Q: The target is a MORN repeat variant from Flavobacteriaceae: MKKSILFSLLFMISGISLSQPIHLENRYGKKVLFVEDRSIKNEDRYGEKLYHWDGVTIRRKDRYGDKLYHISRNEVRHKNRYGEKLYFFDGQTIRTKDRFGRKLYFLDGRVLREKDKYGEAIFYFKGIPERWVLIATVGYL

The starting binder is a nanobody of 115 residues: QLQLVESGGGLVQAGGSMRLSCAASRNSDFPQMGWHRQAPGKQRELVAKILFGIAKYADSVKGRFTISRDNTKNTVYLQMNSLKVEDTAVYYCAAKIINEPDPYWGQGTQVTVSS

Backbone model:
């Protein structure tokens, strides 16, 4: 069995606990967003829906909302698969546009940092976040 | 088209105070707003920012400057106290909006601190 499949199963089990707050900086920081199923809400589970993940696209609010980001492999584009390049996943690094873009953020386990592993902490996740959760949060940055 | 408009700059004596304002031309969700400055011949540097209501400051201004935000008006303020000649710069407002990796910038407002 591939290591990536085992790693994915571990995250699915953790995600089955229903909900994950997103904190500023560290686990004691202010709760600013809340991940529940395919939604991200403001602050906590009672908050307004901000984003919806339909499996390929992050939408505003709910499944009927405007397309915001399209995620395919390592590429993140505006709205749909033909949209302008916005971000690129390069391992733990998120870059502008494509693999030659400047470093924007670094995922250090459960902590999203500015630029690289020495960067200032921005967000703390209860578990290692899925890519769509990462992109939804960097839209705030 | 979104515009950020700075106001409140000008000439002030060292030790004095000044308050800058920055208003967005339309209502938008700005998770992050802040101030940067650029002195002649220097690179633009962060002064202060607010992300989700949490203020962060450059070391050079901690204790002297206070950033605040009125979400109902899409306006960010910079209260500058105990001003020094070294604070002389063009001050730029910046805001991040959903869907964009780069911030929007204002045109800048000059702050001149005389001894």
């Amino acid at each position: 069995m591939k290591k990536s499949i085992l790693f994915s199963l571990l995250f699915m089990i953790s995600g089955i606990s229903l909900s994950q707050p997103i904190h500023l900086e560290n686990r004691y920081g202010k709760k600013v967003l809340f991940v529940e199923d395919r939604s991200i809400k403001n602050e906590d589970r009672y908050g307004e829906k901000l984003y919806h993940w339909d499996g390929v696209t992050i939408r505003r609010k709910d499944r009927y909302g405007d397309k915001l980001y399209h995620i395919s492999r390592n590429e993140v584009r505006h709205k749909n698969r033909y949209g302008e390049k916005l971000y690129f996943f390069d391992g733990q690094t998120i870059r502008t546009k494509d693999r030659f873009g400047r470093k924007l953020y670094f995922l250090d386990g459960r902590v999203l940092r500015e630029k690289d592993k020495y960067g200032e902490a921005i967000f703390y996740f209860k578990g290692i976040p899925e890519r769509w959760v990462l992109i939804a949060t960097v839209g705030y940055l | 088209q979104l515009q950020l408009v700075e106001s409140g700059g000008g000439l002030v004596q060292a030790g004095g105070s000044m308050r800058l304002s920055c208003a967005a031309s339309r209502n938008s969700d700005f998770p992050q707003m802040g101030w940067h400055r650029q002195a002649p011949g220097k690179q633009r540097e962060l002064v202060a920012k607010i992300l989700f209501g949490i203020a962060k400051y450059a070391d050079s201004v901690k204790g002297r400057f206070t950033i605040s935000r009125d979400n109902t008006k899409n306006t960010v303020y910079l209260q500058m106290n105990s001003l020094k000649v070294e604070d002389t710069a063009v001050y730029y407002c910046a805001a991040k909006i959903i869907n964009e990796p780069d911030p929007y910038w204002g045109q800048g407002t000059q702050v001149t601190v005389s001894s």

Where do they meet?

A: The site spans target strand residues, including L24, V32, Y51, L68, Y69, I122 and F123, loop residues E25 and K30, and the chain's end at G139, Y140 and L141. The binder's CDR1 loop meets that end, CDR2 lies around target L24, and CDR3 reaches the strand tyrosines. Numbering is sequential along each chain, with no antibody scheme. All structures and binding effects here are computed, not measured.

Q: Binder N99 hydrogen-bonds through its backbone to target Y69, and binder P101 rests on target Y87. Is N99M/P101L a help, a hindrance or neither?

A: Neither, by prediction, so the start remains the baseline. M99 adds contacts with target Y51, L68, A136 and G139, and L101 adds target L86. The extra contacts don't explain the level result.

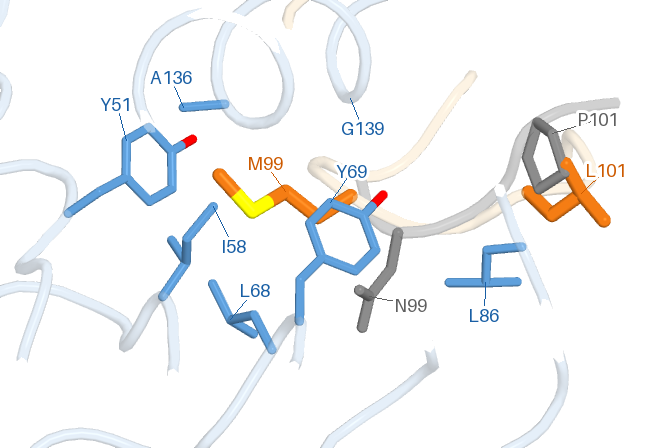
N99M/P101L, with old side chains gray, new ones orange, and target residues including Y51, Y69 and L86 blue. In every panel, a dashed line is a polar contact in that particular model; the text follows the consensus of the predictions, so the two can differ.

Q: Does N99M alone, replacing the asparagine beside target Y69, make the binder stickier?

A: Yes, it is predicted to be stickier and becomes the baseline. M99 loses the bond to target Y69 but lies against target L68, a plausible partner for a nonpolar side chain. P101L apparently offsets this gain in the previous round.

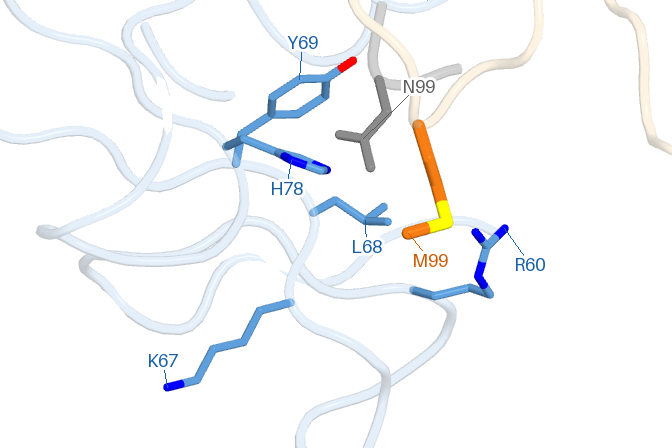
N99M near target R60, L68 and Y69.

Q: Binder F52 sits among target L24, V32, L33, F123 and Y140, while binder K56 forms salt bridges with target E25 and E120. How does F52G/K56R change affinity?

A: It lowers predicted affinity sharply, leaving no reliable pose. Glycine would vacate a hydrophobic patch, and arginine keeps the charge but changes its geometry. This round cannot separate the two effects.

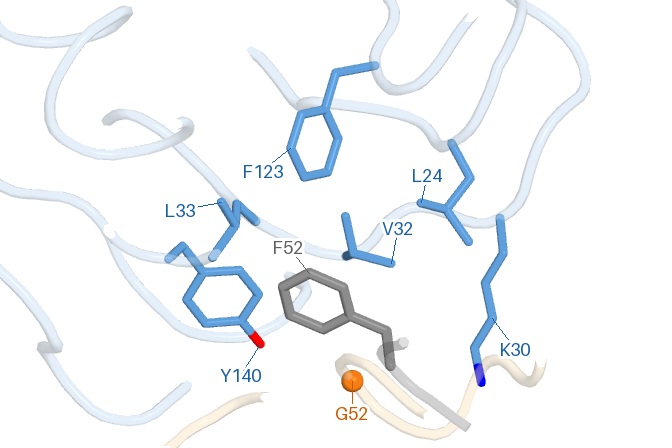
F52G amid target L24, V32, F123 and Y140.

Q: Binder I54 touches target L24 and K30. How should I54Y rank against the baseline?

A: Level in predicted binding, so isoleucine stays. Y54 keeps only the contact with target L24, and binder I98 loses target Y51. The position seems to accommodate a ring without profiting from it.

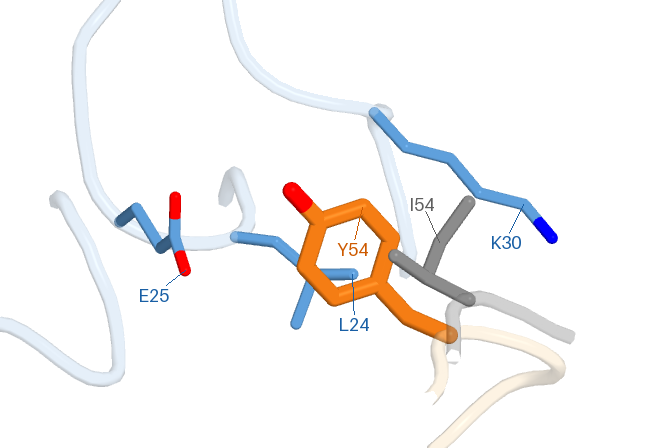
I54Y beside target L24, E25 and K30.

Q: Binder L51 grazes target L24, F123, Y140 and L141, and binder I98 leans on target Y51 and Y140. A colleague asks whether L51T/I98Y binds more poorly or more strongly. Which is it?

A: Far more poorly, the prediction says, and its placement is uncertain. Threonine may be too polar for its surroundings, or tyrosine too bulky, but neither mutation is isolated.

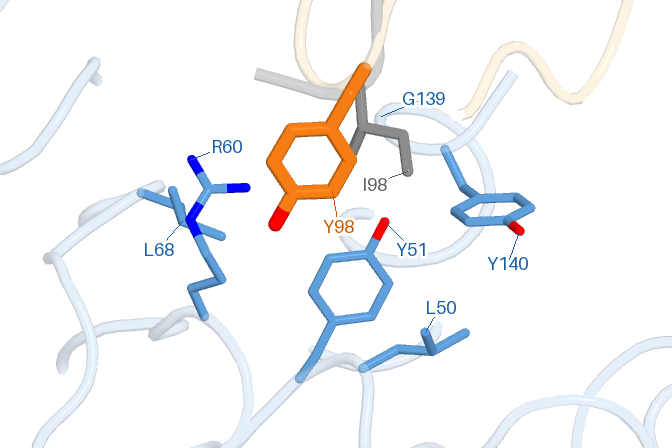
I98Y near target Y51, L68 and Y140.

Q: Binder Q32 hydrogen-bonds to the backbone of target L141, and binder F52 occupies the hydrophobic patch. What is your verdict on Q32W/F52V?

A: A large predicted hindrance, with no dependable structure to inspect. Valine may be too short to span the patch, though this round alone cannot clear the tryptophan.

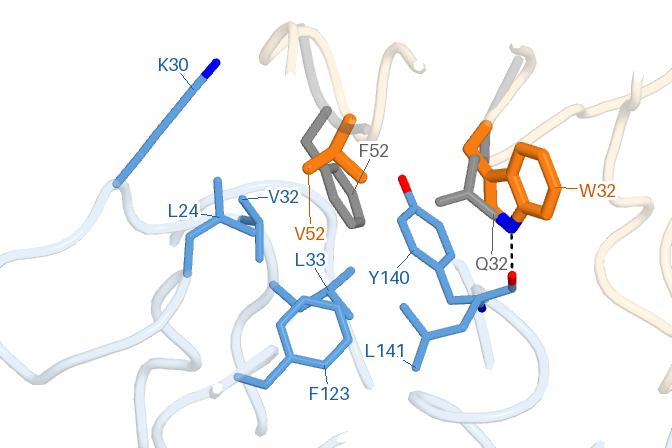
Q32W/F52V with target L24, F123, Y140 and L141.

Q: Binder G53 only brushes target K30. Does G53Q make the binder stickier?

A: No, it is modelled as much less sticky, without a settled pose. So faint a contact doesn't explain that. Glycine may allow a CDR2 backbone shape that glutamine adopts less easily.

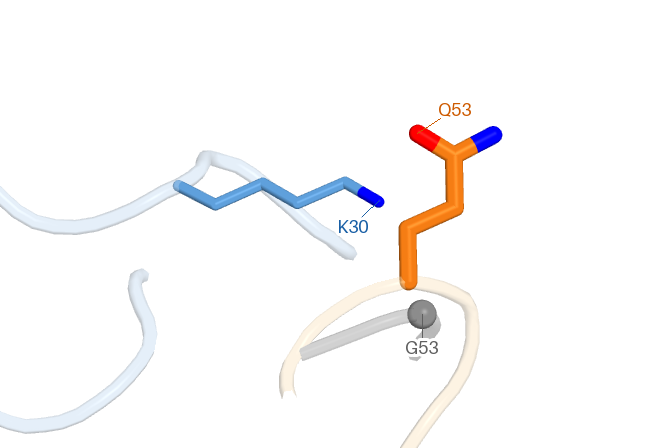
G53Q laid onto the earlier design's pose, beside target K30.

Q: Binder K56 pairs with target E25 and E120. How does K56V change affinity?

A: Expected affinity falls steeply, and the binder cannot be placed with confidence. Valine is short and uncharged, so the likely cost is the lost pairing with those glutamates.

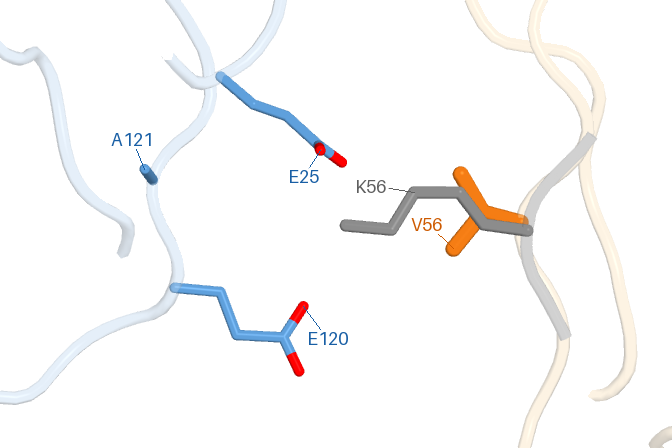
K56V laid onto the earlier design's pose, near target E25 and E120.

Q: Binder P31 rests against target Y140. Where does P31Y rank?

A: Far below the baseline in computed binding. No trustworthy pose emerges, but a large ring might crowd the end of the target chain.

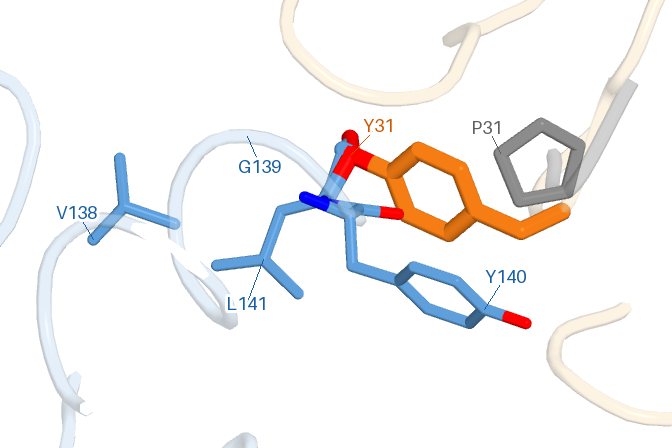
P31Y near target G139, Y140 and L141.

Q: Binder P31 and Q32 meet target Y140 and L141, respectively. What should I tell my colleague about P31S/Q32E: stronger binding, weaker or comparable?

A: Much weaker, as predicted, with no clear binding geometry. The pair removes proline's rigidity and adds a negative charge, and this comparison alone cannot say which matters.

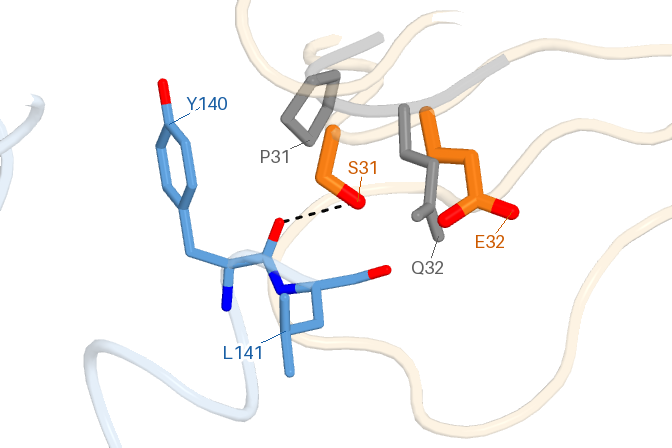
P31S/Q32E beside target Y140 and L141.

Q: Take P31S alone, at that same contact with target Y140. Help, hindrance or neither?

A: A large predicted help, and it joins N99M in the baseline. S31 still touches target Y140 and now hydrogen-bonds to its backbone, as does binder Q32. Binder M99 also gains target A136 and G139. A small hydroxyl-bearing residue seems well suited to this exposed backbone. That implicates Q32E in the previous round, perhaps through repulsion from the carboxylate ending the target chain.

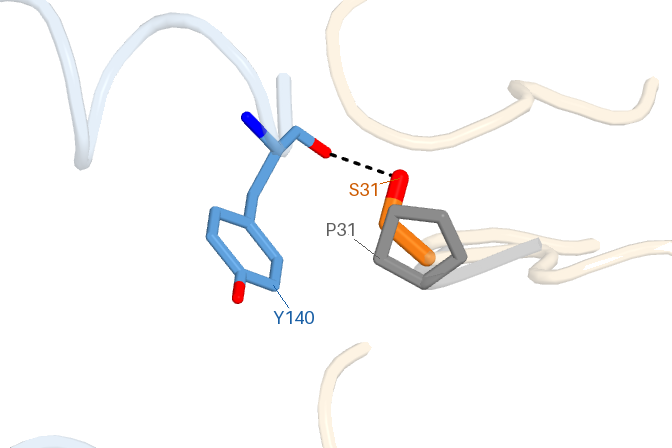
P31S against target Y140.

Q: Binder K96 hydrogen-bonds to the backbone of target G139 and lies along target L141. Is the binder stickier with K96M?

A: No, it is predicted to be less sticky. Methionine keeps the contact with target L141 but lacks lysine's charged amino group, so the missing hydrogen bond or charge probably matters. Binder M99 also loses touch with target Y140.

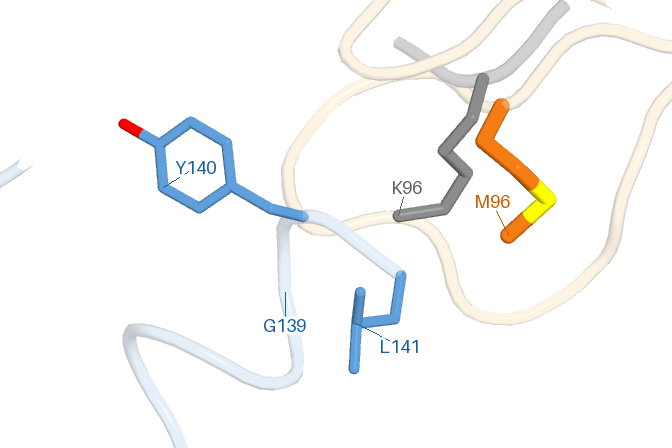
K96M beside target G139, Y140 and L141.

Q: Binder Q32 now bonds to the backbones of target Y140 and L141. What does Q32W do to affinity?

A: It leaves predicted affinity about unchanged, so glutamine stays. Tryptophan can also donate a hydrogen bond and keeps the one to target L141, which may suffice. This points toward F52V as the trouble in Q32W/F52V, although the baselines differ.

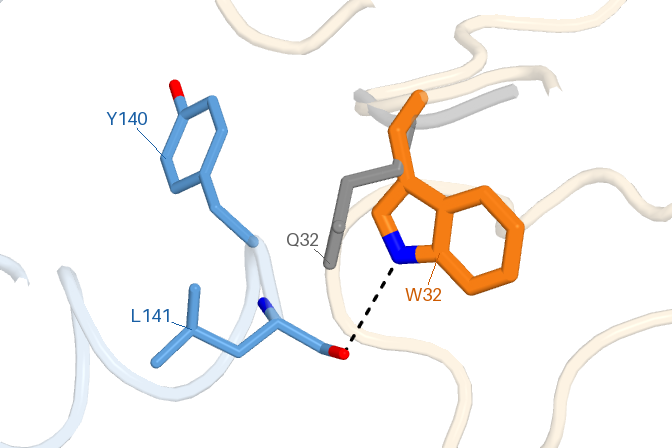
Q32W next to target Y140 and L141.

Q: Binder F52 covers the hydrophobic patch and bonds through its backbone to target K30. How should F52L rank?

A: Below the baseline in modelled binding. Leucine retains target L24, V32, F123 and Y140, but loses target L33 and the bond to K30. The aromatic ring probably fills this space more completely.

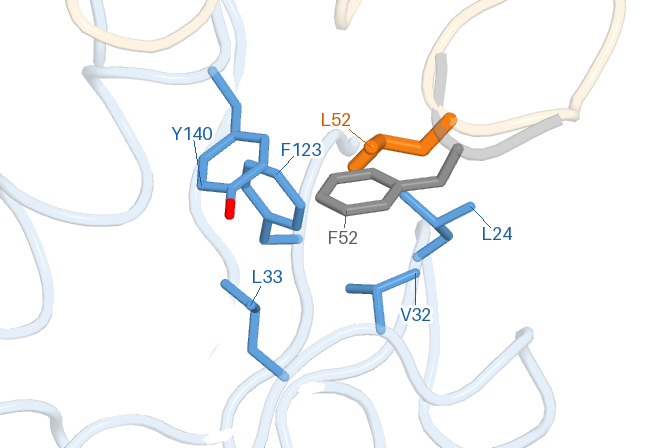
F52L among target L24, V32, L33, F123 and Y140.

Q: Binder L51 skims target L24, Y140 and L141. Should my colleague expect L51Q to bind better, worse or about the same?

A: Far worse, according to the prediction, which offers no firm pose. Although leucine makes little contact, its neighbors are largely nonpolar, and burying an amide among them is probably costly.

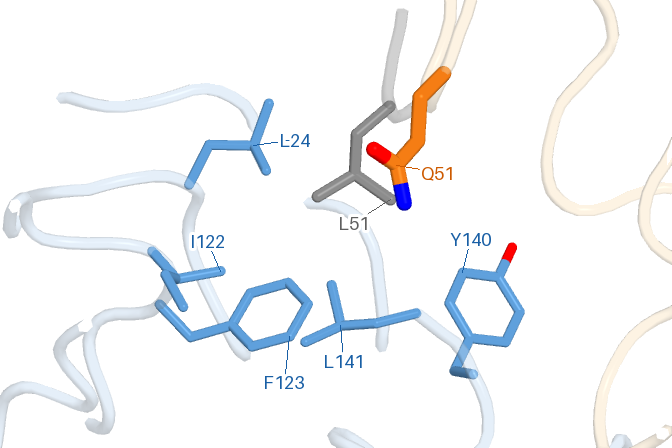
L51Q near target L24, I122, F123 and L141.

Q: Binder S31 bonds to the backbone of target Y140, which binder L51 lightly touches. Does S31V/L51I help, hinder or do neither?

A: It greatly hinders predicted binding. Both new residues contact target Y140, but valine cannot make serine's hydrogen bond, and binder M99 loses its contact with that tyrosine. The missing bond is a plausible cause, though L51I may contribute.

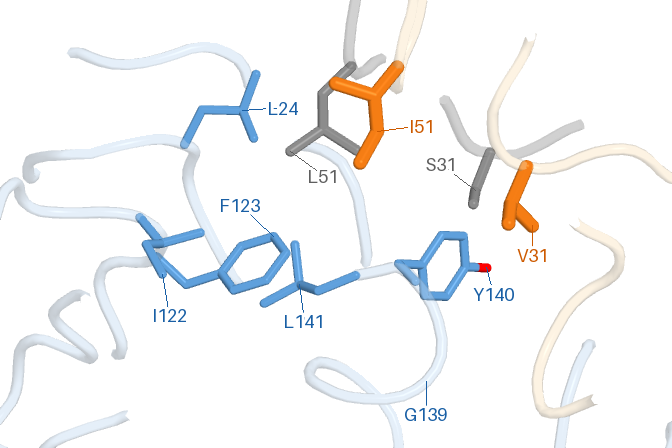
S31V/L51I with target L24, F123, Y140 and L141.

Q: Binder G53 and I97 just reach target K30 and G139, respectively. Does G53Q/I97Q make the binder stickier?

A: No, it is computed to be less sticky. Both contacts stay marginal, while binder F52 loses its hydrogen bond to target K30 and binder Q32 loses its bond to target Y140. A shifted CDR2 would fit the earlier G53Q result, but the share due to I97Q is unknown.

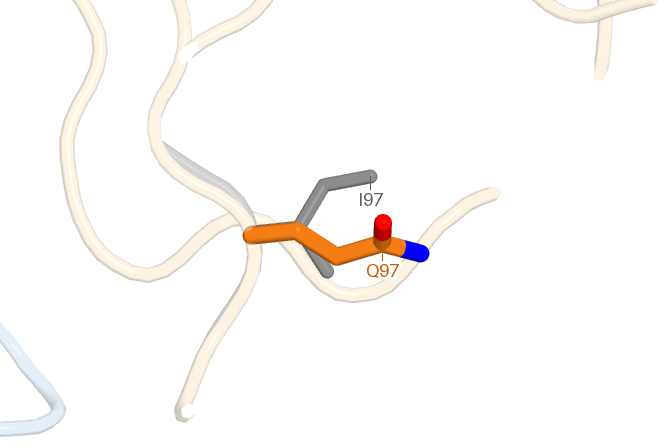
I97Q, with no target residue close enough to be drawn.

Q: Binder L51 has only glancing contacts, while binder M99 lies against target Y51, L68, Y69, A136, G139 and Y140. How does L51F/M99N change affinity?

A: It raises predicted affinity, and the pair is carried forward. F51 nestles against target L24, I122, F123 and L141. N99 hydrogen-bonds to target Y51 and Y69 and keeps a backbone bond to target G139. Fuller hydrophobic packing and new polar bonds could both contribute, so neither mutation gets sole credit.

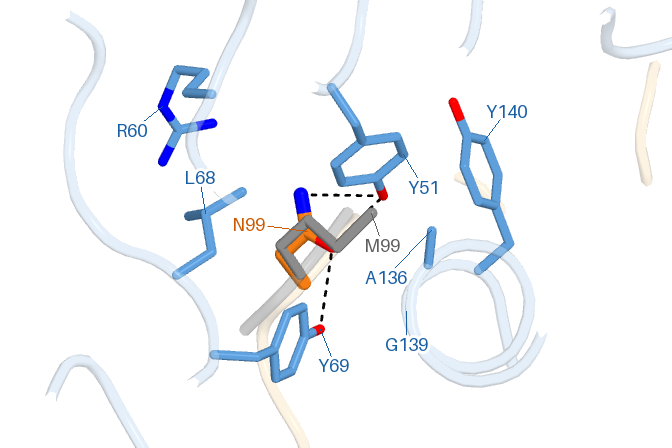
M99N among target Y51, L68, Y69 and G139.

Q: Which design ranks highest overall?

A: That one, with this sequence: QLQLVESGGGLVQAGGSMRLSCAASRNSDFSQMGWHRQAPGKQRELVAKIFFGIAKYADSVKGRFTISRDNTKNTVYLQMNSLKVEDTAVYYCAAKIINEPDPYWGQGTQVTVSS

With position 99 back to asparagine, it differs from the start only by P31S/L51F. Its predicted binding is far better than the start's, and its interface is modelled with confidence.

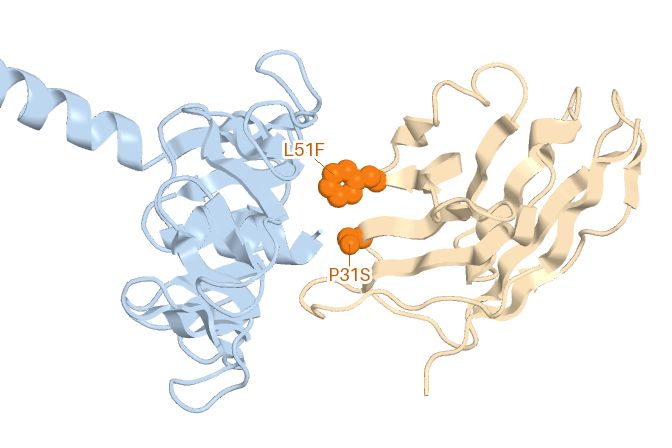
The whole final complex, with the target pale blue, the binder pale orange, and the side chains changed by P31S/L51F as orange spheres.

Q: So what does this target want from a binder?

A: The predictions favor aromatic packing on the hydrophobic patch around target L24 and F123. Binder F52 is the best-supported choice there, with F51 beside it in the top design. They also favor hydrogen-bond donors facing the target backbone from G139 to L141: a small serine at binder position 31, glutamine or tryptophan at 32, and lysine at 96. Binder K56 supplies a positive charge opposite target E25, and binder position 53 does best as glycine.

There is more latitude at binder position 54, which accepts isoleucine or tyrosine, and at 99, where methionine and asparagine each appear in an improved design. On the binder, the predictions argue against a bulky residue at 31, a negative charge at 32, a polar side chain at 51, a smaller one at 52, and nonpolar replacements for the lysines at 56 and 96.